Minibinder design against formylmethanofuran dehydrogenase subunit C

The target is formylmethanofuran dehydrogenase subunit C from Planctomycetia, possibly a single domain of it.

Target sequence: MTGGTILVDGNAGNETGCTMRRGLIAIGGSAGDMVGFNMIAGTVFVFGECGIRPGAGMRRGTLGLLGPNPPQLLPTFRYASTYQPQVVRLMLRTLRDKGLRLDESLFDAEFDLYHGDLVALGKGEVLFRHSVAV

Starting binder: GPLFKVSRKVVFVKVDDDGTPHEHYVRITREVDEDGDTTIRVRADDDDAASGSALLSVARHLLSHALRGELFSESDPEPKVLDLDN

Predicted starting complex, target first:
């Protein structure tokens, strides 16, 4: 994996992944508001809950907001598809091998993909677990 | 496991609005695997008290320097086993 990895074995604060350009950030617990604020590229996974306005201003990159209670997305994100991306599954295995405690059901889960933020480039990706009740 | 692993305890001091200082003790570990991939692990000594964006900014800064092939652009001692029992 190019760009390297930041692992947090607990919670993180607001603006996790702010202006990120490459690499992977994985938050084992919860994050705050504005995850991925103005993100340029790279990947952020949050396995707990996160706050409001995730992905605000993001241009490219991927936010995996994989906790049990997905946040509401800004209206500038559009649903694209639901699937089980092979690259996400590989990333999850790598994180587990590095000692991050993960919900094992994630390895068989499908994910809802959204594109945004349309106020920027609109080429960012946000993933939620599909099986989570609305 | 990683080919190379260095761990350091870092103290951050945050002052409350009333002027009371709070010390935050976190362990930052740099790991390099056999493919040359670098991981910066951030872990608090006790509960999941990893703090806000400031700590992640430090971790991203450290990762940026490590990916350029140097630690902090400063001369550091050779890696050593620091916290085997912690």
């Amino acid at each position: 994996m190019t760009g390297g990895t930041i692992l947090v074995d607990g919670n993180a604060g607001n603006e996790t992944g702010c202006t990120m350009r490459r690499g992977l950030i994985a938050i084992g617990g919860s994050a705050g508001d504005m995850v991925g604020f103005n993100m340029i590229a790279g990947t952020v996974f949050v396995f707990g809950e996160c706050g409001i306005r995730p992905g605000a201003g993001m241009r490219r990159g991927t936010l995996g907001l994989l906790g049990p209670n997905p946040p509401q997305l800004l209206p500038t994100f559009r649903y694209a598809s639901t699937y089980q991306p092979q690259v996400v599954r590989l990333m999850l295995r790598t994180l587990r091998d590095k000692g991050l405690r993960l919900d094992e059901s994630l390895f068989d889960a499908e994910f809802d993909l959204y594109h945004g933020d349309l106020v920027a480039l609109g080429k960012g990706e946000v993933l939620f677990r599909h099986s989570v009740a609305v | 496991g990683p080919l190379f692993k260095v761990s350091r305890k870092v103290v951050f001091v945050k002052v409350d609005d009333d002027g009371t200082p709070h010390e935050h003790y976190v362990r930052i570990t740099r790991e390099v695997d056999e493919d040359g991939d670098t991981t910066i692990r951030v872990r608090a000594d006790d509960d999941d008290a990893a703090s806000g964006s400031a700590l992640l900014s430090v971790a991203r800064h450290l990762l940026s320097h490590a990916l350029r092939g140097e630690l902090f652009s400063e001369s550091d001692p050779e890696p050593k086993v620091l916290d085997l029992d912690n």

All structures and binding effects described here are computed predictions, not measurements.

1. L63M+L67G changes the binder's helix and the loop after it. The starting design has no reliable placement on the target, so neither leucine has known contacts. The pair is computed to be neutral, and the starting design stays. The variant's placement is also uncertain.

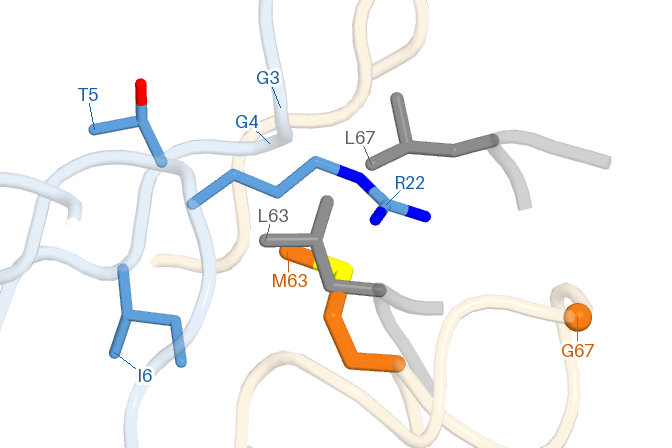
L63M+L67G near target G4, T5, I6 and R22, with old side chains in gray, new ones in orange and target residues in blue. Only one of the repeated predictions is pictured each time, with dashes for its possible hydrogen bonds; the text counts only contacts that most of the models share.

2. V42P+R43K alters the binder's third strand, where neither residue has assignable contacts. The variant is computed to be unfavorable and remains unplaced. Proline lacks a backbone NH and suits strands poorly, which may contribute.

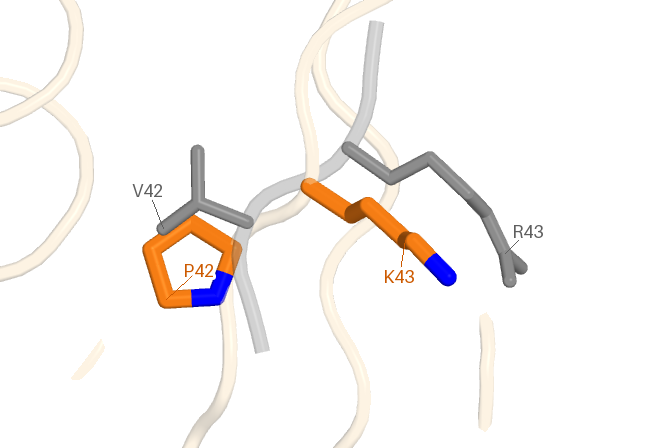
V42P+R43K, with no target residue close enough to draw.

3. V42R+R43H replaces the same two residues, whose partners are unknown. This is also computed to be unfavorable. No dependable binding mode emerges, so contacts cannot explain the result.

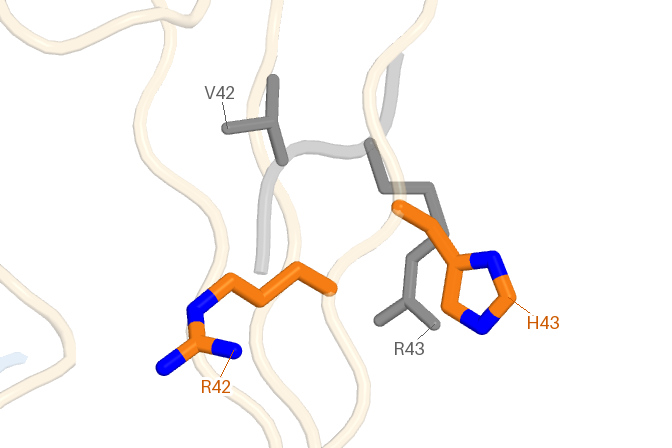
V42R+R43H, with no target residue within drawing range.

4. I40V shortens another residue in that strand, again with no established contacts. The mutation is computed to be neutral and is not kept. The binder's position stays unresolved.

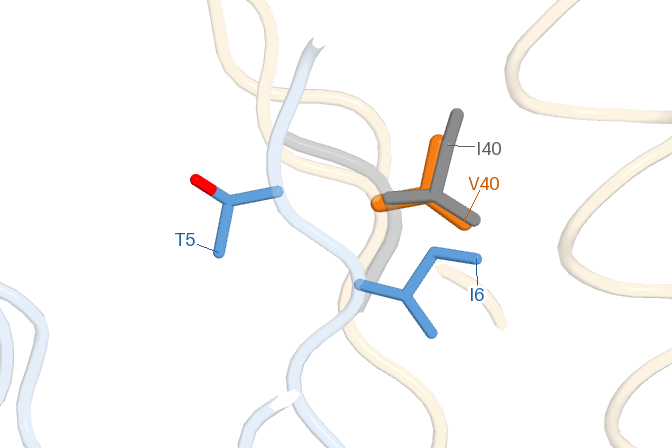
I40V near target T5 and I6.

5. L56T+A59I changes two helix residues of the still unplaced binder. The pair is computed to be favorable and becomes the best design so far. The binder now docks, with its third strand paired along target T5 to D9. Binder T56 hydrogen-bonds to target T16 and the G13 backbone, while I59 packs against target I6, V8 and I25. A hydroxyl beside a polar loop and a larger hydrophobe over a nonpolar patch could both help, but their effects are not separated.

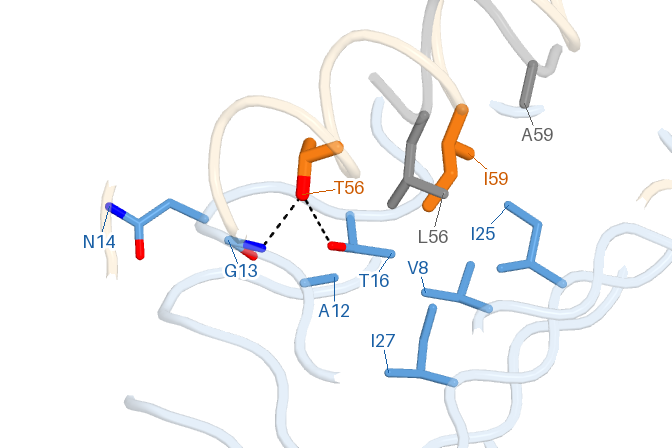
L56T+A59I with target V8, G13, T16 and I25.

6. D47S+T56V replaces a loop aspartate that grazes target N11 and the threonine bonded to target G13 and T16. The result is computed to be unfavorable. S47 makes no lasting contact, V56 rests against target A12, G13, N14 and T16, and binder L55 loses target V8. Valine has threonine's shape without its hydroxyl, so the missing hydrogen bonds are a plausible cost, though D47S may share the blame.

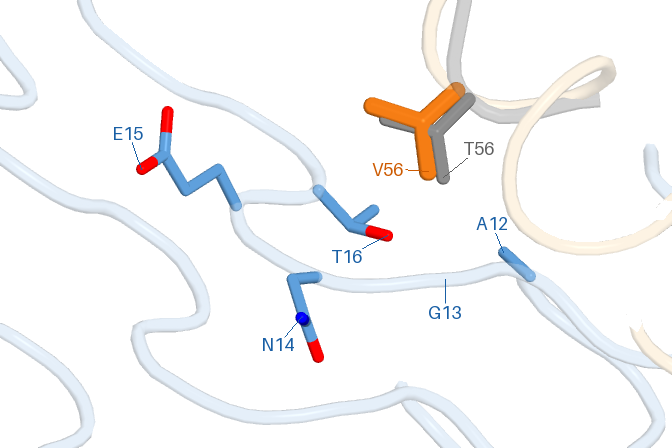
T56V beside target A12 through T16.

7. R41M+S53P+T56V+L63I spans strand and helix. Binder R41 packs on target L7 and D9, forms a salt bridge with D9 and hydrogen-bonds to the K98 backbone. S53 brushes target G13, T56 bonds to G13 and T16, and L63 touches I6 and I25. The set is computed to be unfavorable. The binder shifts: M41 lies on target L7 and G99, P53 loses contact, V56 touches N11 and bonds to G13 through its backbone, and I63 keeps only I6. Binder G52, L55 and I59 also lose contacts. Lost polar side chains and a helix proline are all possible causes.

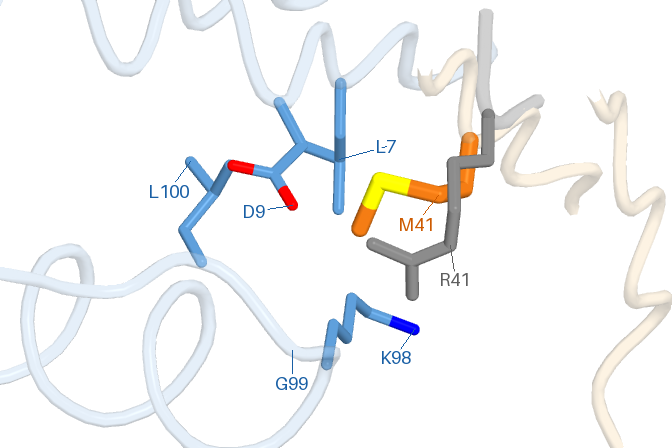
R41M with target L7, D9, K98 and G99.

8. T39V+R41S replaces binder T39, which packs on target L7 and K98 and hydrogen-bonds to K98, along with R41, the partner of target L7, D9 and K98. The computed effect is strongly unfavorable. The binder no longer docks reliably. Valine has no side-chain hydrogen bond to offer and serine lacks arginine's reach and charge, which may leave the strand poorly anchored.

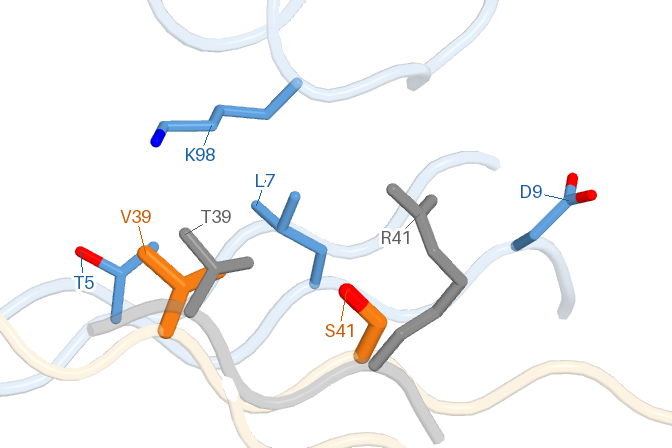
T39V+R41S with target T5, L7, D9 and K98.

9. L62Y+L67F puts aromatic rings in place of binder L62, which rests on target I6, and L67, which lightly touches target R22. The pair is computed to be unfavorable, and placement becomes uncertain. The rings may be too bulky, but no contacts confirm this.

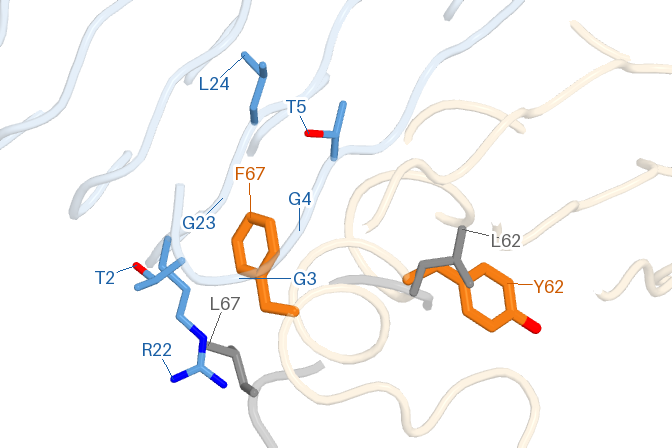
L62Y+L67F laid onto the earlier design's pose, near target G4, T5 and R22.

10. D47F changes only the loop residue that grazes target N11. It is computed to be strongly unfavorable, leaving no dependable binding mode. So faint a contact does not explain the size of the effect. The loop may need aspartate for its shape, or may have no room for a ring.

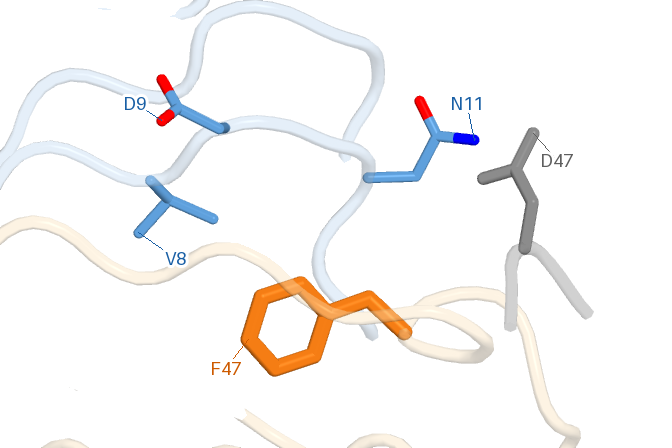
D47F laid onto the earlier design's pose, near target V8, D9 and N11.

11. S53D adds a charge to the helix where serine brushes target G13. The mutation is computed to be neutral and is not carried forward. D53 only skims target G13 and N14, and binder T39 stops packing on target K98. Aspartate may be too short to gain a useful interaction.

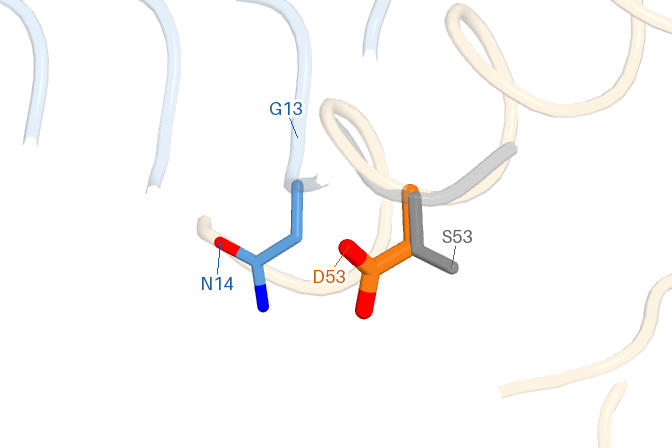
S53D beside target G13 and N14.

12. R41Q+V42A replaces the arginine that engages target L7, D9 and K98, and the valine whose backbone pairs with target L7 and D9. This pair is computed to be strongly unfavorable. The binder has no settled position. Glutamine cannot form the salt bridge and alanine favors strands less than valine does, so either could undermine the pairing.

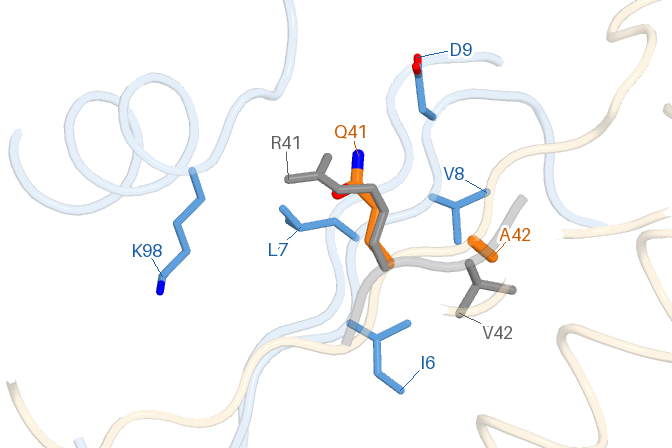
R41Q+V42A with target I6 through D9 and K98.

13. I40V+L63I+A66I+L67M changes four hydrophobic residues. Binder I40 pairs through its backbone with target T5 and L7, L63 touches I6 and I25, A66 has no lasting contact, and L67 grazes R22. The combination is computed to be unfavorable. V40 keeps the pairing, I63 reaches only target I6, I66 gains nothing, and M67 rests on G4. Binder T56 loses its bond to target T16, I59 leaves V8, and T39 stops packing on K98. The helix may sit less snugly, though no single mutation can be blamed.

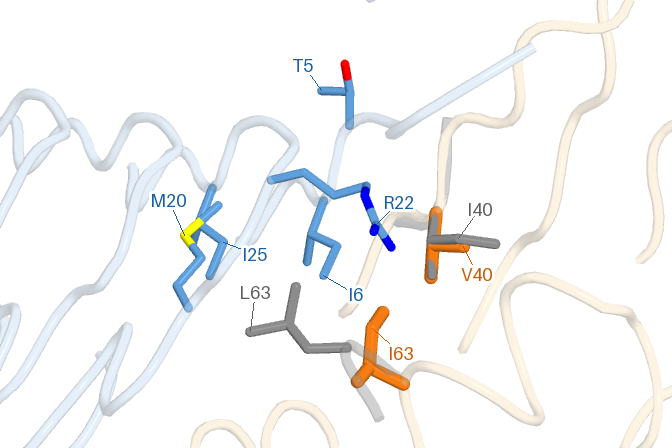
I40V+L63I with target T5, I6, M20, R22 and I25.

14. L62A trims the helix leucine that lies against target I6. The change is computed to be unfavorable. A62 hardly reaches I6. Binder V42 gains packing on target V8, but the hydrogen bonds from G52 to target G13 and from T56 to target T16 disappear, as does T39's packing on K98. The leucine probably helps seat the whole helix.

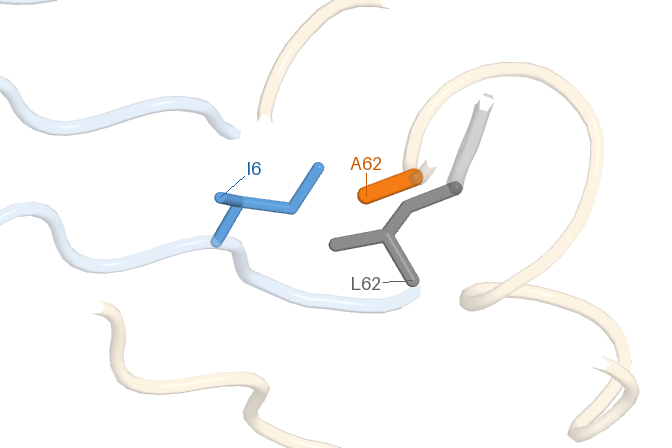
L62A beside target I6.

15. T39H+L55N+L62F+L67Y replaces binder residues touching target L7 and K98 (T39), V8 (L55), I6 (L62) and, faintly, R22 (L67). Together they are computed to be strongly unfavorable. No reliable docking remains. A polar asparagine facing V8 and the added rings could each disturb the fit.

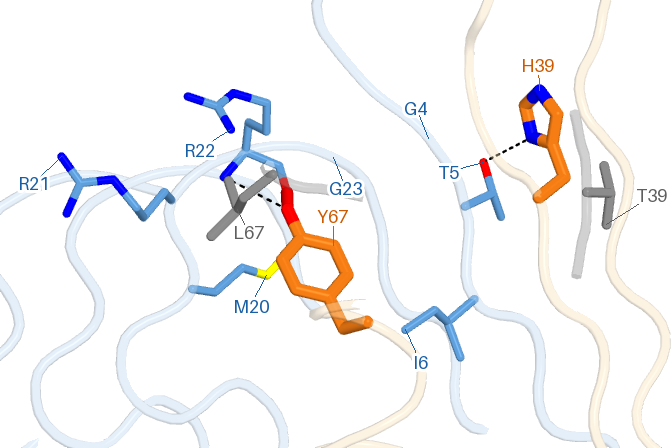
T39H+L67Y with target G4, T5, I6 and R22.

16. S53Q lengthens the serine that brushes target G13. The mutation is computed to be favorable and joins L56T+A59I in the best design so far. Q53 packs on target G13 and hydrogen-bonds to the N14 backbone. Its longer, uncharged side chain seems to reach a partner that serine and aspartate miss. The gain comes even though binder R41 loses its packing and salt bridge with target D9, and T39 its packing on K98.

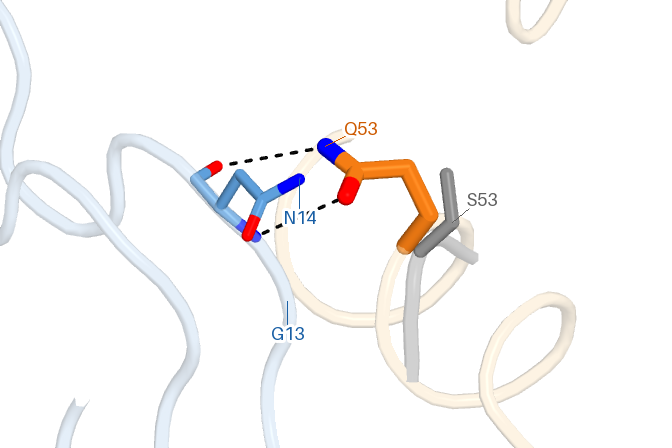
S53Q beside target G13 and N14.

17. T20V+V42I+L55V+L63M changes both sheet and helix. Binder T20 makes no lasting contact, V42 pairs through its backbone with target L7 and D9, L55 touches V8, and L63 touches I6 and M20. The set is computed to be favorable, and all four mutations are kept. I42 retains the pairing and adds packing on target I6 and V8, V55 covers V8 and A12, M63 touches only M20, and V20 stays out of contact. Binder R41 regains its salt bridge with target D9 but leaves L7, D47 gains a hydrogen bond to N11, and I59 leaves V8. Better filling around V8 is a likely reason, though no mutation is isolated.

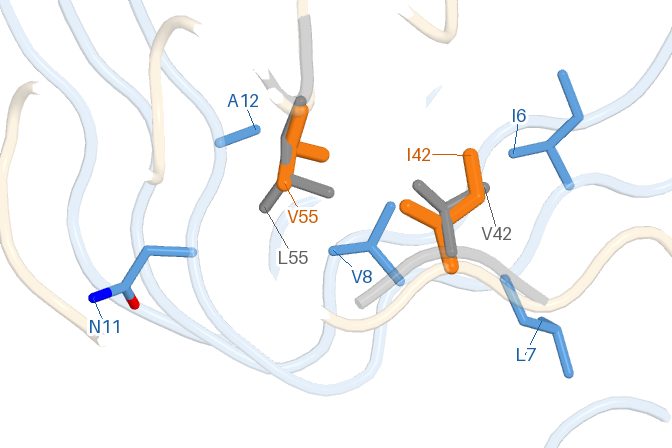
V42I+L55V with target I6, V8 and A12.

18. G52N adds a side chain to the helix glycine whose backbone bonds to that of target G13. It is computed to be neutral and is not kept. N52 preserves that bond and packs on target N11 and A12, while binder D47 loses its bond to N11. Gain and loss may cancel.

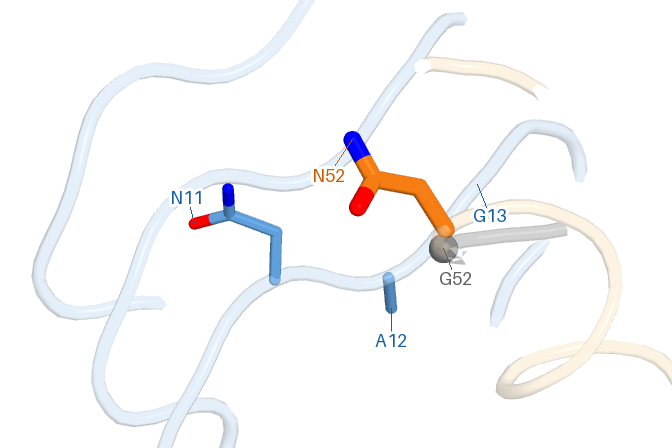
G52N with target N11, A12 and G13.

The best design overall is variant 17, carrying T20V+V42I+S53Q+L55V+L56T+A59I+L63M. Its computed binding is far more favorable than that of the start, and its interface is predicted with confidence.

Final binder: GPLFKVSRKVVFVKVDDDGVPHEHYVRITREVDEDGDTTIRIRADDDDAASGQAVTSVIRHLMSHALRGELFSESDPEPKVLDLDN

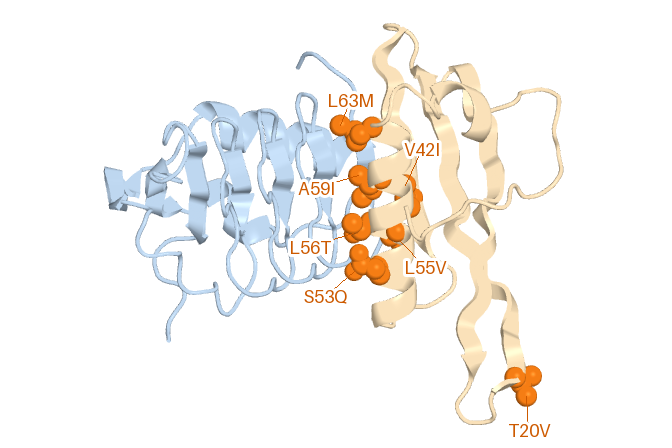
The final complex, with the target in pale blue, the binder in pale orange and side chains that differ from the start as orange spheres.

The predictions favor a binder strand whose backbone, at positions 38, 40 and 42, pairs with target T5, L7 and D9. On that strand they favor threonine at 39 and arginine at 41, facing target L7, D9 and K98. Aliphatic side chains at binder 42, 55, 59 and 63 cover target I6, V8, A12, M20 and I25, and leucine is preferred to alanine at 62. The target loop from G13 to T16 calls for polar partners: the backbone of binder 52, glutamine at 53, a hydroxyl at 56, and R60, which forms a salt bridge with target E15.

The predictions argue against phenylalanine at binder 47 and shrinking L62. On the weaker evidence of combined mutations, they also disfavor replacing T39 or R41, removing the hydroxyl at 56, proline at 42 or 53, isoleucine at 63, and aromatic rings at 62 and 67.